# Fitting a nanobody to a PEP-CTERM domain protein

A surface built largely from alanine, glycine and other small residues gives a binder little to grip, and any charged groups on it are costly to strip of water. The site here, on a PEP-CTERM protein-sorting domain-containing protein from Burkholderiales, poses both problems: it has helices rich in small side chains, scattered aspartates, and loops bearing tyrosines and a lysine.

Target sequence: MKLTFKQIAAATLFVAAGAAQAASVTINVGGSWNGLTATGSATLSFSADLLGALDTGKIALANYGAAVSNITKDTDGYYVSASAAAPGTAITFDDTTLNVLGVATTGGMTLTAPVVKSVSSGGSLTVTDLSANLTNNTIYATIIGGNGVGTITNFALWNFATLTGGTTIAGPGTYNNSITGLSLTTDGFNKFSQALGLLSLGKAAMQGITDYGTISSTIVATAVPEPSTYALMGLGLIGVAVAKRRRAA

Starting nanobody: QVQLVESGGGMVQPGGSLRLSCAASGFTFSDSNMSWVRRAPGKGPEWVSVITGSGGDTSYADSVEGRFTISRDNAKNTLYLQMNSLKPEDTALYYCARGFGIRPYLPSSYWGQGTQVTVSS

Predicted structure:
Amino acid sequence: MKLTFKQIAAATLFVAAGAAQAASVTINVGGSWNGLTATGSATLSFSADLLGALDTGKIALANYGAAVSNITKDTDGYYVSASAAAPGTAITFDDTTLNVLGVATTGGMTLTAPVVKSVSSGGSLTVTDLSANLTNNTIYATIIGGNGVGTITNFALWNFATLTGGTTIAGPGTYNNSITGLSLTTDGFNKFSQALGLLSLGKAAMQGITDYGTISSTIVATAVPEPSTYALMGLGLIGVAVAKRRRAA
Amino acid sequence: QVQLVESGGGMVQPGGSLRLSCAASGFTFSDSNMSWVRRAPGKGPEWVSVITGSGGDTSYADSVEGRFTISRDNAKNTLYLQMNSLKPEDTALYYCARGFGIRPYLPSSYWGQGTQVTVSS
């Protein structure tokens, strides 16, 4: 009973977390629900403050997996901008209100820190497969880190301050969203620091960052053919519908 | 209002030394990491050095490592840069900056007005 109760509580928490909204539905990209199919992508753009800290540590950015990164530097080799566009994998929404509750993507970026006196003893961190939870303002990720961090899935990496744009999918259309004011969770700061081998000066640079950037997403919802396909299988149902329309005319 | 005022620049021969000072006011100096940034003629800004708020940790650009020493006196709200073995390549306008001032797009209140260092034979 004691072990069974803990297993039931763990399973209930897992099911509640996976179906946190009892009225929620998760659709993989390419799937359909309620006559709609959806595709999407999201772009993570690093803030200027984060890029400044990366420049201080000489931290290299590289694309990871299915993401497409766009990294620009000035003539002195300092970052001007950095972003990663990642294809969507799943959308979670409330099946009553049609509000988007979460979005998942695949791919990301790898950060590589060289040895820099007082800043870093060297290391690496990959942040990939982001999953936004819009009900608790948290961005989850798979992280893959050096210096003993290893691989951690469903890691609560960032919180965000603001969500704007179309979050209700009421029909076919294009829905653009913006998540702004990304900040590291406490455990996120600890894992970033450990993975990148940050020393006291490197940690101080990261602690000074209150905004890590933005996530912009696009969801394209399109209509799926109606069950008139079933009527074609029955052969007579299409004929009846056409005959009714002609008689009404 | 934040103010940073640099001083101690001048002309010096190669191999010479200078000591720059930066007087800070309008914020809690001991809570802020401080940087030196320089801008040579025809170049963008170059980070030179940074020091933590406590003064416990420092870091330097490779081009100045071993020749320059950043320090601070939190009782006097003053940041210093001791520059030894100066080279013509060190000729620049030197700025005191609040925080990690490697990115010049920060508000002007994060930077001082600069002090000119000229190293010529």
């Amino acid at each position: 009973m004691k072990l069974t109760f803990k297993q039931i509580a763990a399973a209930t928490l897992f099911v509640a977390a996976g179906a946190a909204q009892a009225a929620s539905v998760t659709i993989n990209v390419g799937g359909s629900w309620n006559g709609l199919t959806a595709t999407g992508s999201a772009t993570l753009s690093f803030s200027a403050d984060l890029l400044g800290a990366l420049d201080t540590g000489k931290i290299a950015l590289a694309n990871y997996g299915a993401a497409v990164s766009n990294i620009t530097k000035d003539t002195d080799g300092y970052y001007v901008s950095a972003s990663a566009a990642a294809p969507g994998t799943a959308i979670t929404f409330d099946d009553t209100t049609l509000n988007v509750l979460g979005v998942a993507t695949t791919g990301g970026m790898t950060l590589t820190a060289p040895v820099v006196k007082s800043v870093s003893s060297g290391g690496s961190l990959t942040v990939t497969d982001l999953s936004a939870n819009l009900t608790n303002n948290t961005i989850y990720a798979t992280i893959i880190g050096g210096n003993g961090v290893g691989t951690i899935t469903n890691f609560a990496l960032w919180n965000f301050a603001t969500l704007t744009g179309g979050t209700t999918i009421a029909g076919p259309g294009t829905y653009n969203n913006s998540i702004t004011g990304l900040s590291l969770t406490t455990d996120g700061f600890n894992k970033f620091s450990q993975a990148l081998g940050l020393l006291s000066l490197g940690k101080a640079a990261m602690q000074g960052i209150t905004d890590y950037g933005t996530i912009s997403s696009t969801i394209v919802a399109t209509a799926v053919p109606e069950p008139s396909t079933y009527a074609l299988m029955g052969l007579g149902l299409i004929g009846v519908a056409v005959a009714k329309r002609r008689r009404a005319a | 209002q934040v103010q940073l005022v640099e001083s101690g620049g001048g002309m010096v021969q190669p191999g010479g030394s200078l000591r720059l000072s930066c007087a800070a006011s309008g914020f809690t100096f001991s809570d802020s990491n401080m940087s030196w940034v320089r801008r040579a003629p025809g170049k963008g800004p170059e980070w030179v050095s940074v020091i933590t708020g406590s003064g416990g940790d420092t870091s330097y650009a490779d081009s100045v490592e071993g020749r320059f020493t950043i320090s601070r006196d939190n009782a006097k709200n003053t940041l210093y840069l001791q520059m030894n073995s100066l080279k013509p390549e060190d000729t620049a306008l030197y700025y005191c900056a609040r925080g990690f001032g490697i990115r010049p797009y920060l508000p002007s209140s994060y930077w001082g007005q600069g002090t000119q260092v000229t190293v010529s034979s």

All structures and effects described here come from computation, not from experiment. Numbering is sequential along each chain, with no antibody scheme, and residues belong to the nanobody unless marked as the target's.

At the start, F100, I102 and R103 in CDR3 meet the helices and the tyrosine loop. In CDR2, V50, D57 and S59 contact target L201, S200 and K117 respectively, and framework E65 forms a salt bridge with that lysine. Each mutant is made from and compared with the template, the best design so far.

Mutant 1. I102Y replaces an isoleucine lying against target D55 and Y78. Set against the template, its predicted binding is indistinguishable, so the template stays. The tyrosine keeps only the contact with target Y78, while R103 moves its salt bridge from target D55 to D49. Gains and losses may simply cancel.

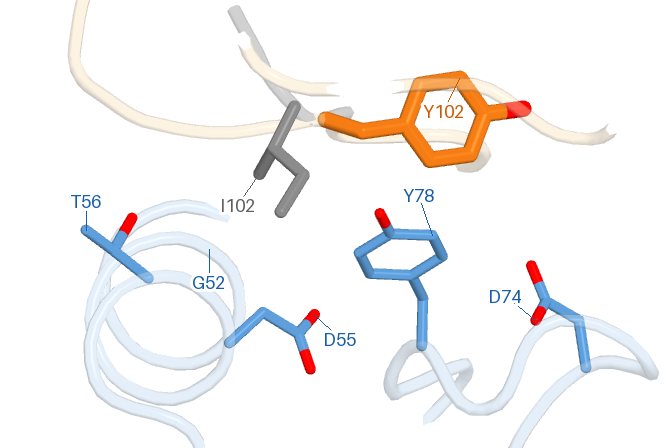
I102Y near target D55, T56 and Y78, with the old side chain gray, the new one orange and target residues blue. Here and below, any dashes link polar atoms that lie close in one sampled model; a bond that most other predictions lack is treated as absent in the text.

Mutant 2. D31R and L106G alter a CDR1 residue with no lasting contact and a leucine that grazes target D49. In our computational screen, the pair is predicted to leave binding about unchanged, and is not kept. R31 finds no steady partner either, and G106 brushes target A48. A hydrogen bond from S108 to target D49 may offset the loss of R103's salt bridge.

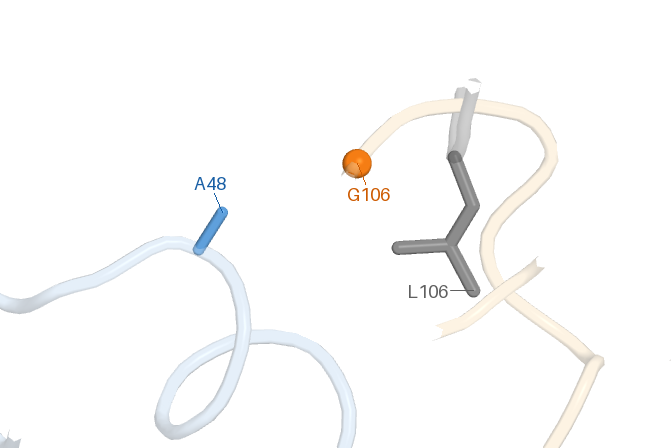
L106G beside target A48, with the old binder laid onto the new pose.

Mutant 3. R103S removes an arginine that rests on target L51 and G52, pairs with target D55 and hydrogen-bonds to the backbone of target Y79. The computed binding verdict is favorable, and R103S enters the template. Serine itself makes only glancing contacts, but I102, Y105 and L106 settle against target T56, Y79 and A48 respectively. The long arginine may have been holding its neighbors away.

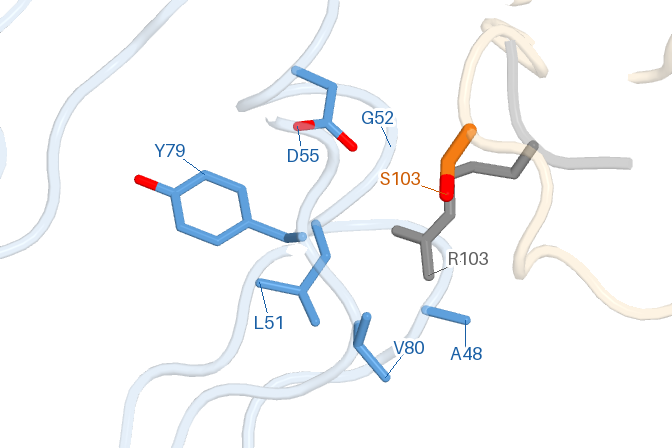
R103S among target L51, G52, D55 and Y79.

Mutant 4. F100I swaps out a ring that touches target T56, L201 and A205. Compared with the template, modelled binding is about the same, and F100 stays. Isoleucine still reaches target A205, and its backbone hydrogen-bonds to target T56, although I102 loses some packing. Another sizeable hydrophobe seems adequate in this setting.

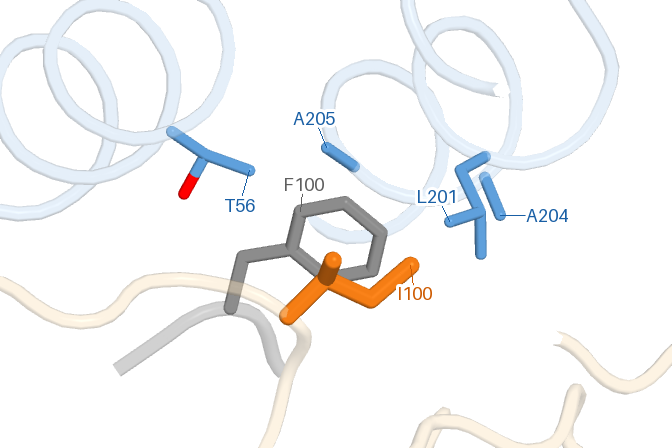
F100I facing target T56, L201 and A205.

Mutant 5. S103N enlarges the serine that skims target G52, D55 and Y79. The screen predicts essentially unchanged binding, so serine remains. Asparagine hydrogen-bonds to target D55 and the backbone of target Y79, and leans on target Y78. Meanwhile Y105 loses its hydrogen bond to target D74, again suggesting that contacts at 103 come at the neighbors' expense.

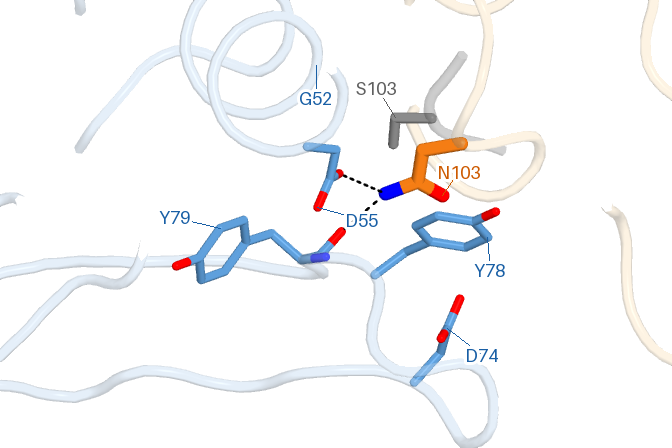
S103N with target D55, Y78 and Y79.

Mutant 6. G99F puts a ring where glycine has no stable contact with the target. The predicted verdict on binding is favorable, and this becomes the template. F99 lies against target G208, and Y105 gains contact with target Y78. Glycine leaves the target's backbone exposed, which plausibly suits a flat ring.

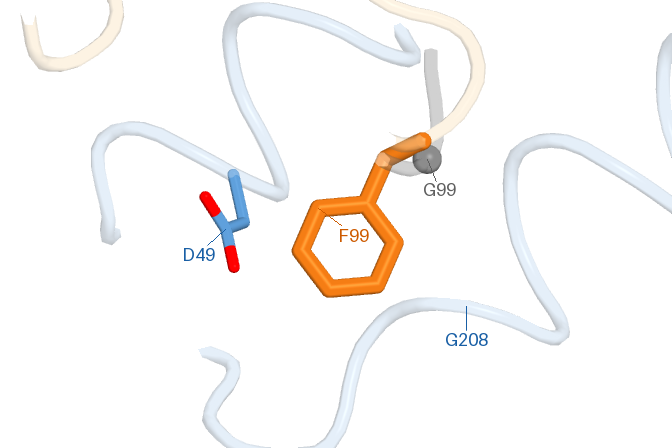
G99F near target D49 and G208.

Mutant 7. Y105K replaces a tyrosine that hydrogen-bonds to target D74 and nestles among target D74, Y78, Y79 and V80. Set against the template, its predicted binding is far inferior. No reliable pose emerges, so there are no new contacts to read. A positive charge near the aspartate apparently cannot replace the ring's packing.

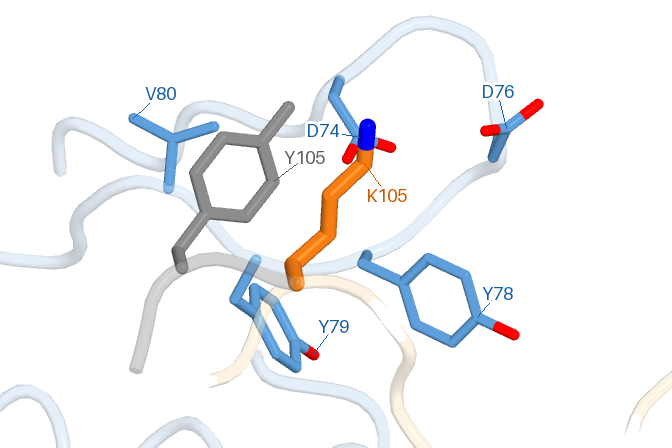
Y105K with target D74, Y78, Y79 and V80.

Mutant 8. F99V shrinks the side chain covering target G208. In the screen, it is predicted to weaken binding sharply. The nanobody cannot be placed with confidence. Since glycine is tolerated here, lost packing alone is a poor explanation, and valine's branching near the backbone may disturb the loop.

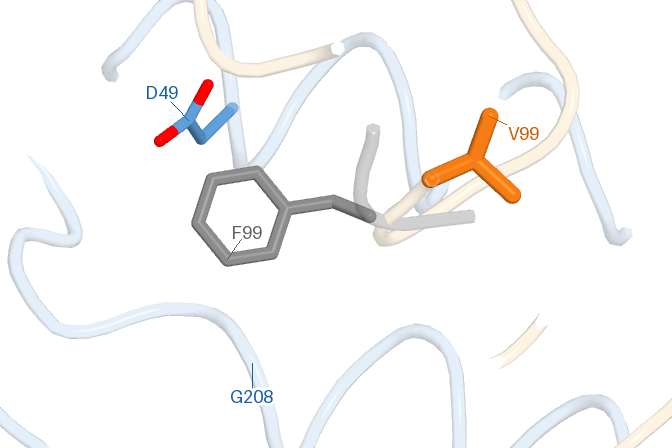
F99V near target D49 and G208.

Mutant 9. Y105V puts a small hydrophobe in place of the tyrosine held by target D74, Y78, Y79 and V80. The computed verdict is strongly unfavorable. The pose is again uncertain, but valine cannot supply the side-chain hydrogen bond and is probably too short to fill the space.

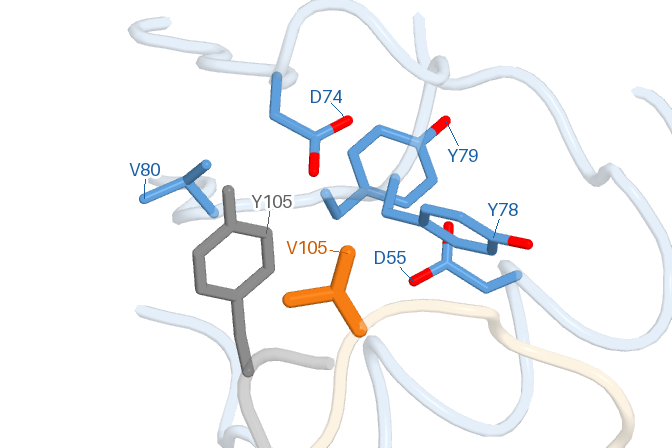
Y105V laid onto the earlier design's pose, beside target D74, Y78, Y79 and V80.

Mutant 10. F100V and L106N change the ring on target T56, L201 and A205 and the leucine on target A48. Against the template, modelled binding is inferior. V100 touches target G208 instead, and F99 loses that contact. N106 stays on target A48 and adds a hydrogen bond to target D49. Reduced hydrophobic coverage is a plausible cause, though the two mutations cannot be separated.

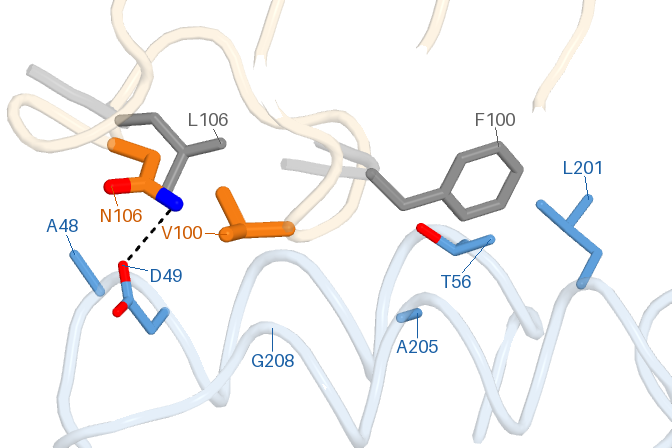
F100V and L106N with target A48, D49, T56, L201 and G208.

Mutant 11. G101E and I102T replace a glycine with no steady partner and an isoleucine resting on target Y78. Together they are predicted to weaken binding greatly. E101 presses on target G52, while T102 only brushes target T56 and Y78. The cost could come from placing an acid near target D49 and D55, from thinner packing, or from losing glycine's flexibility.

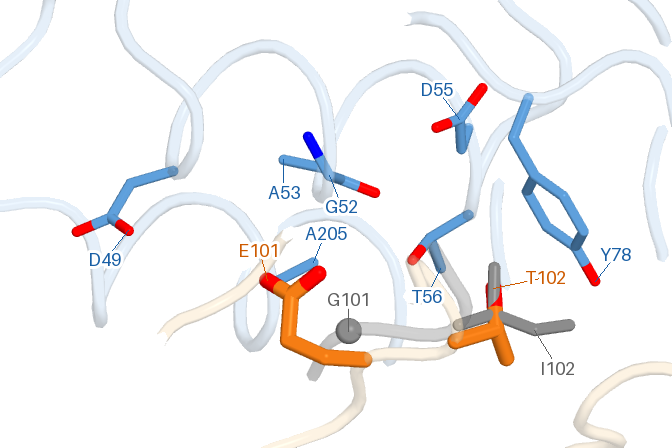
G101E and I102T near target D49, G52, D55, T56 and Y78.

Mutant 12. F100N substitutes an amide for the ring contacting target T56, L201 and A205. The predicted binding verdict is unfavorable. N100 turns to hydrogen-bond with target D49, and F99 moves from target G208 to L201 and A204. Given that isoleucine is tolerated in an earlier template, this position seems to need nonpolar bulk.

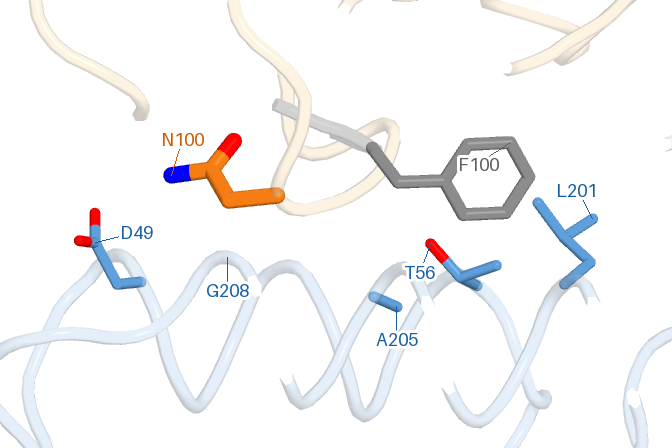
F100N among target D49, T56, L201 and A205.

Mutant 13. N33E and I102L alter a CDR1 asparagine hydrogen-bonded to the backbone of target A204 and the isoleucine on target Y78. Set beside the template, computed binding is inferior. The pose shifts: E33 touches target A204 without the hydrogen bond, L102 makes only faint contacts, and F99, L106 and Y110 all lose interactions. Either mutation could be responsible.

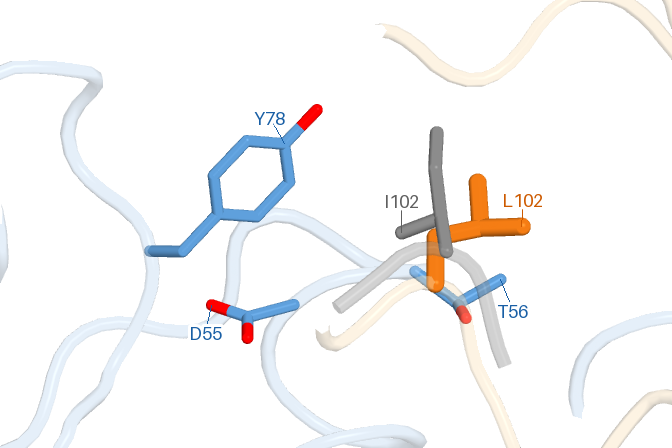
I102L beside target D55, T56 and Y78.

Mutant 14. S59F and I102Y replace a CDR2 serine, now hydrogen-bonded to target S118, and the isoleucine on target Y78. The screen predicts much stronger binding, and both join the template. F59 spreads over target S118, S200 and L201. Y102 rests on target T56, and its backbone hydrogen-bonds to that residue and to the backbone of target G52. F99 moves onto target L201, while F100 reaches target D49 and G208. I102Y alone is neutral in the starting design, which hints at a role for F59's broad packing, but the template has since changed and the two may cooperate.

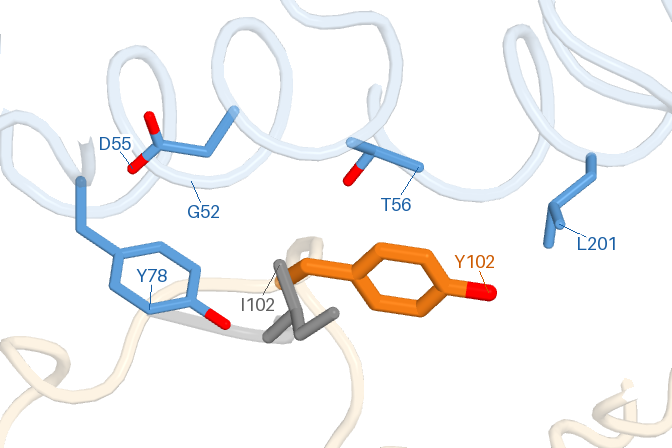
I102Y with target G52, D55, T56 and Y78.

Mutant 15. Y105F and L106E remove the hydroxyl from the tyrosine bonded to target D74 and put an acid in place of the leucine on target A48. For this pair, the modelled verdict is strongly unfavorable. There is no trustworthy pose to inspect. The missing hydroxyl and repulsion between E106 and target D49 are both possible causes.

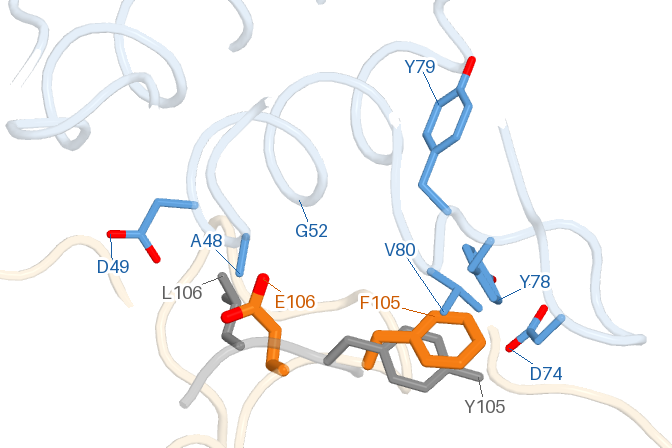
Y105F and L106E with target A48, D49, D74 and Y79.

Mutant 16. G101A and Y105N change a glycine that skims target G52, A53, T56 and A205 and the tyrosine among target D74, Y78, Y79 and V80. Relative to the template, predicted binding is far inferior. N105 hydrogen-bonds to target D74 and the backbones of target Y78 and Y79, but the pose shifts and both F99 and F100 give up contacts. The lost ring, or crowding by alanine's methyl group, may outweigh the polar gains.

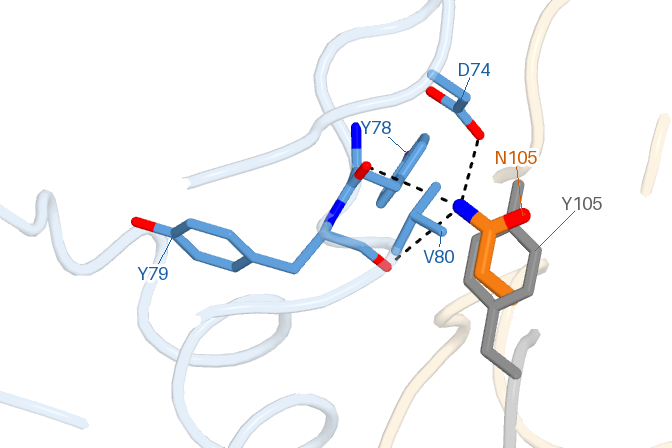
Y105N among target D74, Y78, Y79 and V80.

Mutant 17. Y105R exchanges that same tyrosine, with its packing and its hydrogen bond to target D74, for arginine. It is predicted to weaken binding. R105 forms a salt bridge with target D74 and touches target V80, but no longer lies against target Y78 or Y79. Charge pairing appears to repay only part of what the ring provides.

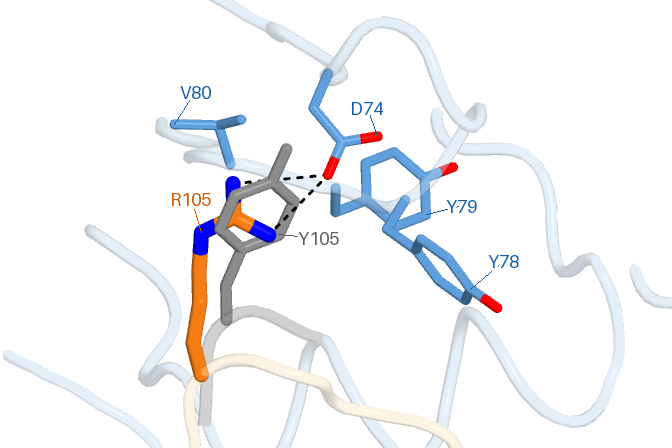
Y105R among target D74, Y78, Y79 and V80.

The best design overall is mutant 14, carrying S59F, G99F, I102Y and R103S. It has a confidently modelled interface and is predicted to bind far better than the start.

Final nanobody: QVQLVESGGGMVQPGGSLRLSCAASGFTFSDSNMSWVRRAPGKGPEWVSVITGSGGDTFYADSVEGRFTISRDNAKNTLYLQMNSLKPEDTALYYCARFFGYSPYLPSSYWGQGTQVTVSS

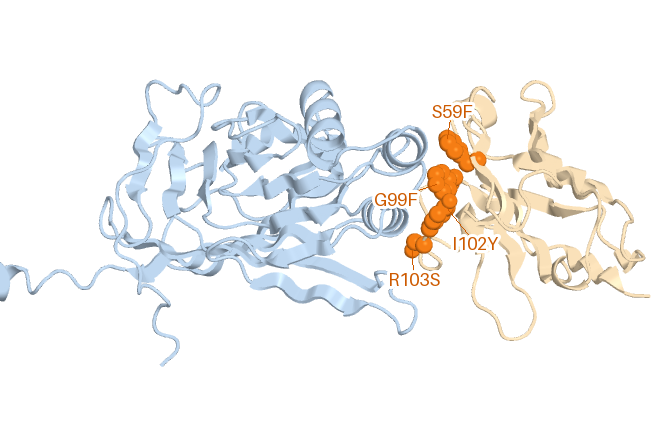
The final complex, with the target pale blue, the binder pale orange and side chains that differ from the start as orange spheres.

For this target, the predictions favor broad aromatic coverage. F59 and F99 share target L201, F100 supplies nonpolar bulk against target D49, G208 and I209, and Y102 sits on target T56 with its backbone bonded to the helix. Position 105 favors tyrosine over every alternative tried, probably because it both packs into the target's tyrosine loop and hydrogen-bonds to target D74. Position 103 does better with a compact polar residue than with arginine. Around this core, D62 and E65 pair with target K117, N33 bonds to the backbone of target A204, and Y110 to target D49.

The predictions argue against replacing Y105, putting valine at 99 or making 100 small and polar. Keeping G101 and N33 and avoiding new acids near the target's aspartates also look prudent, though that evidence comes only from paired mutations. An added hydrogen bond or salt bridge is not expected to help here if it costs the packing around it.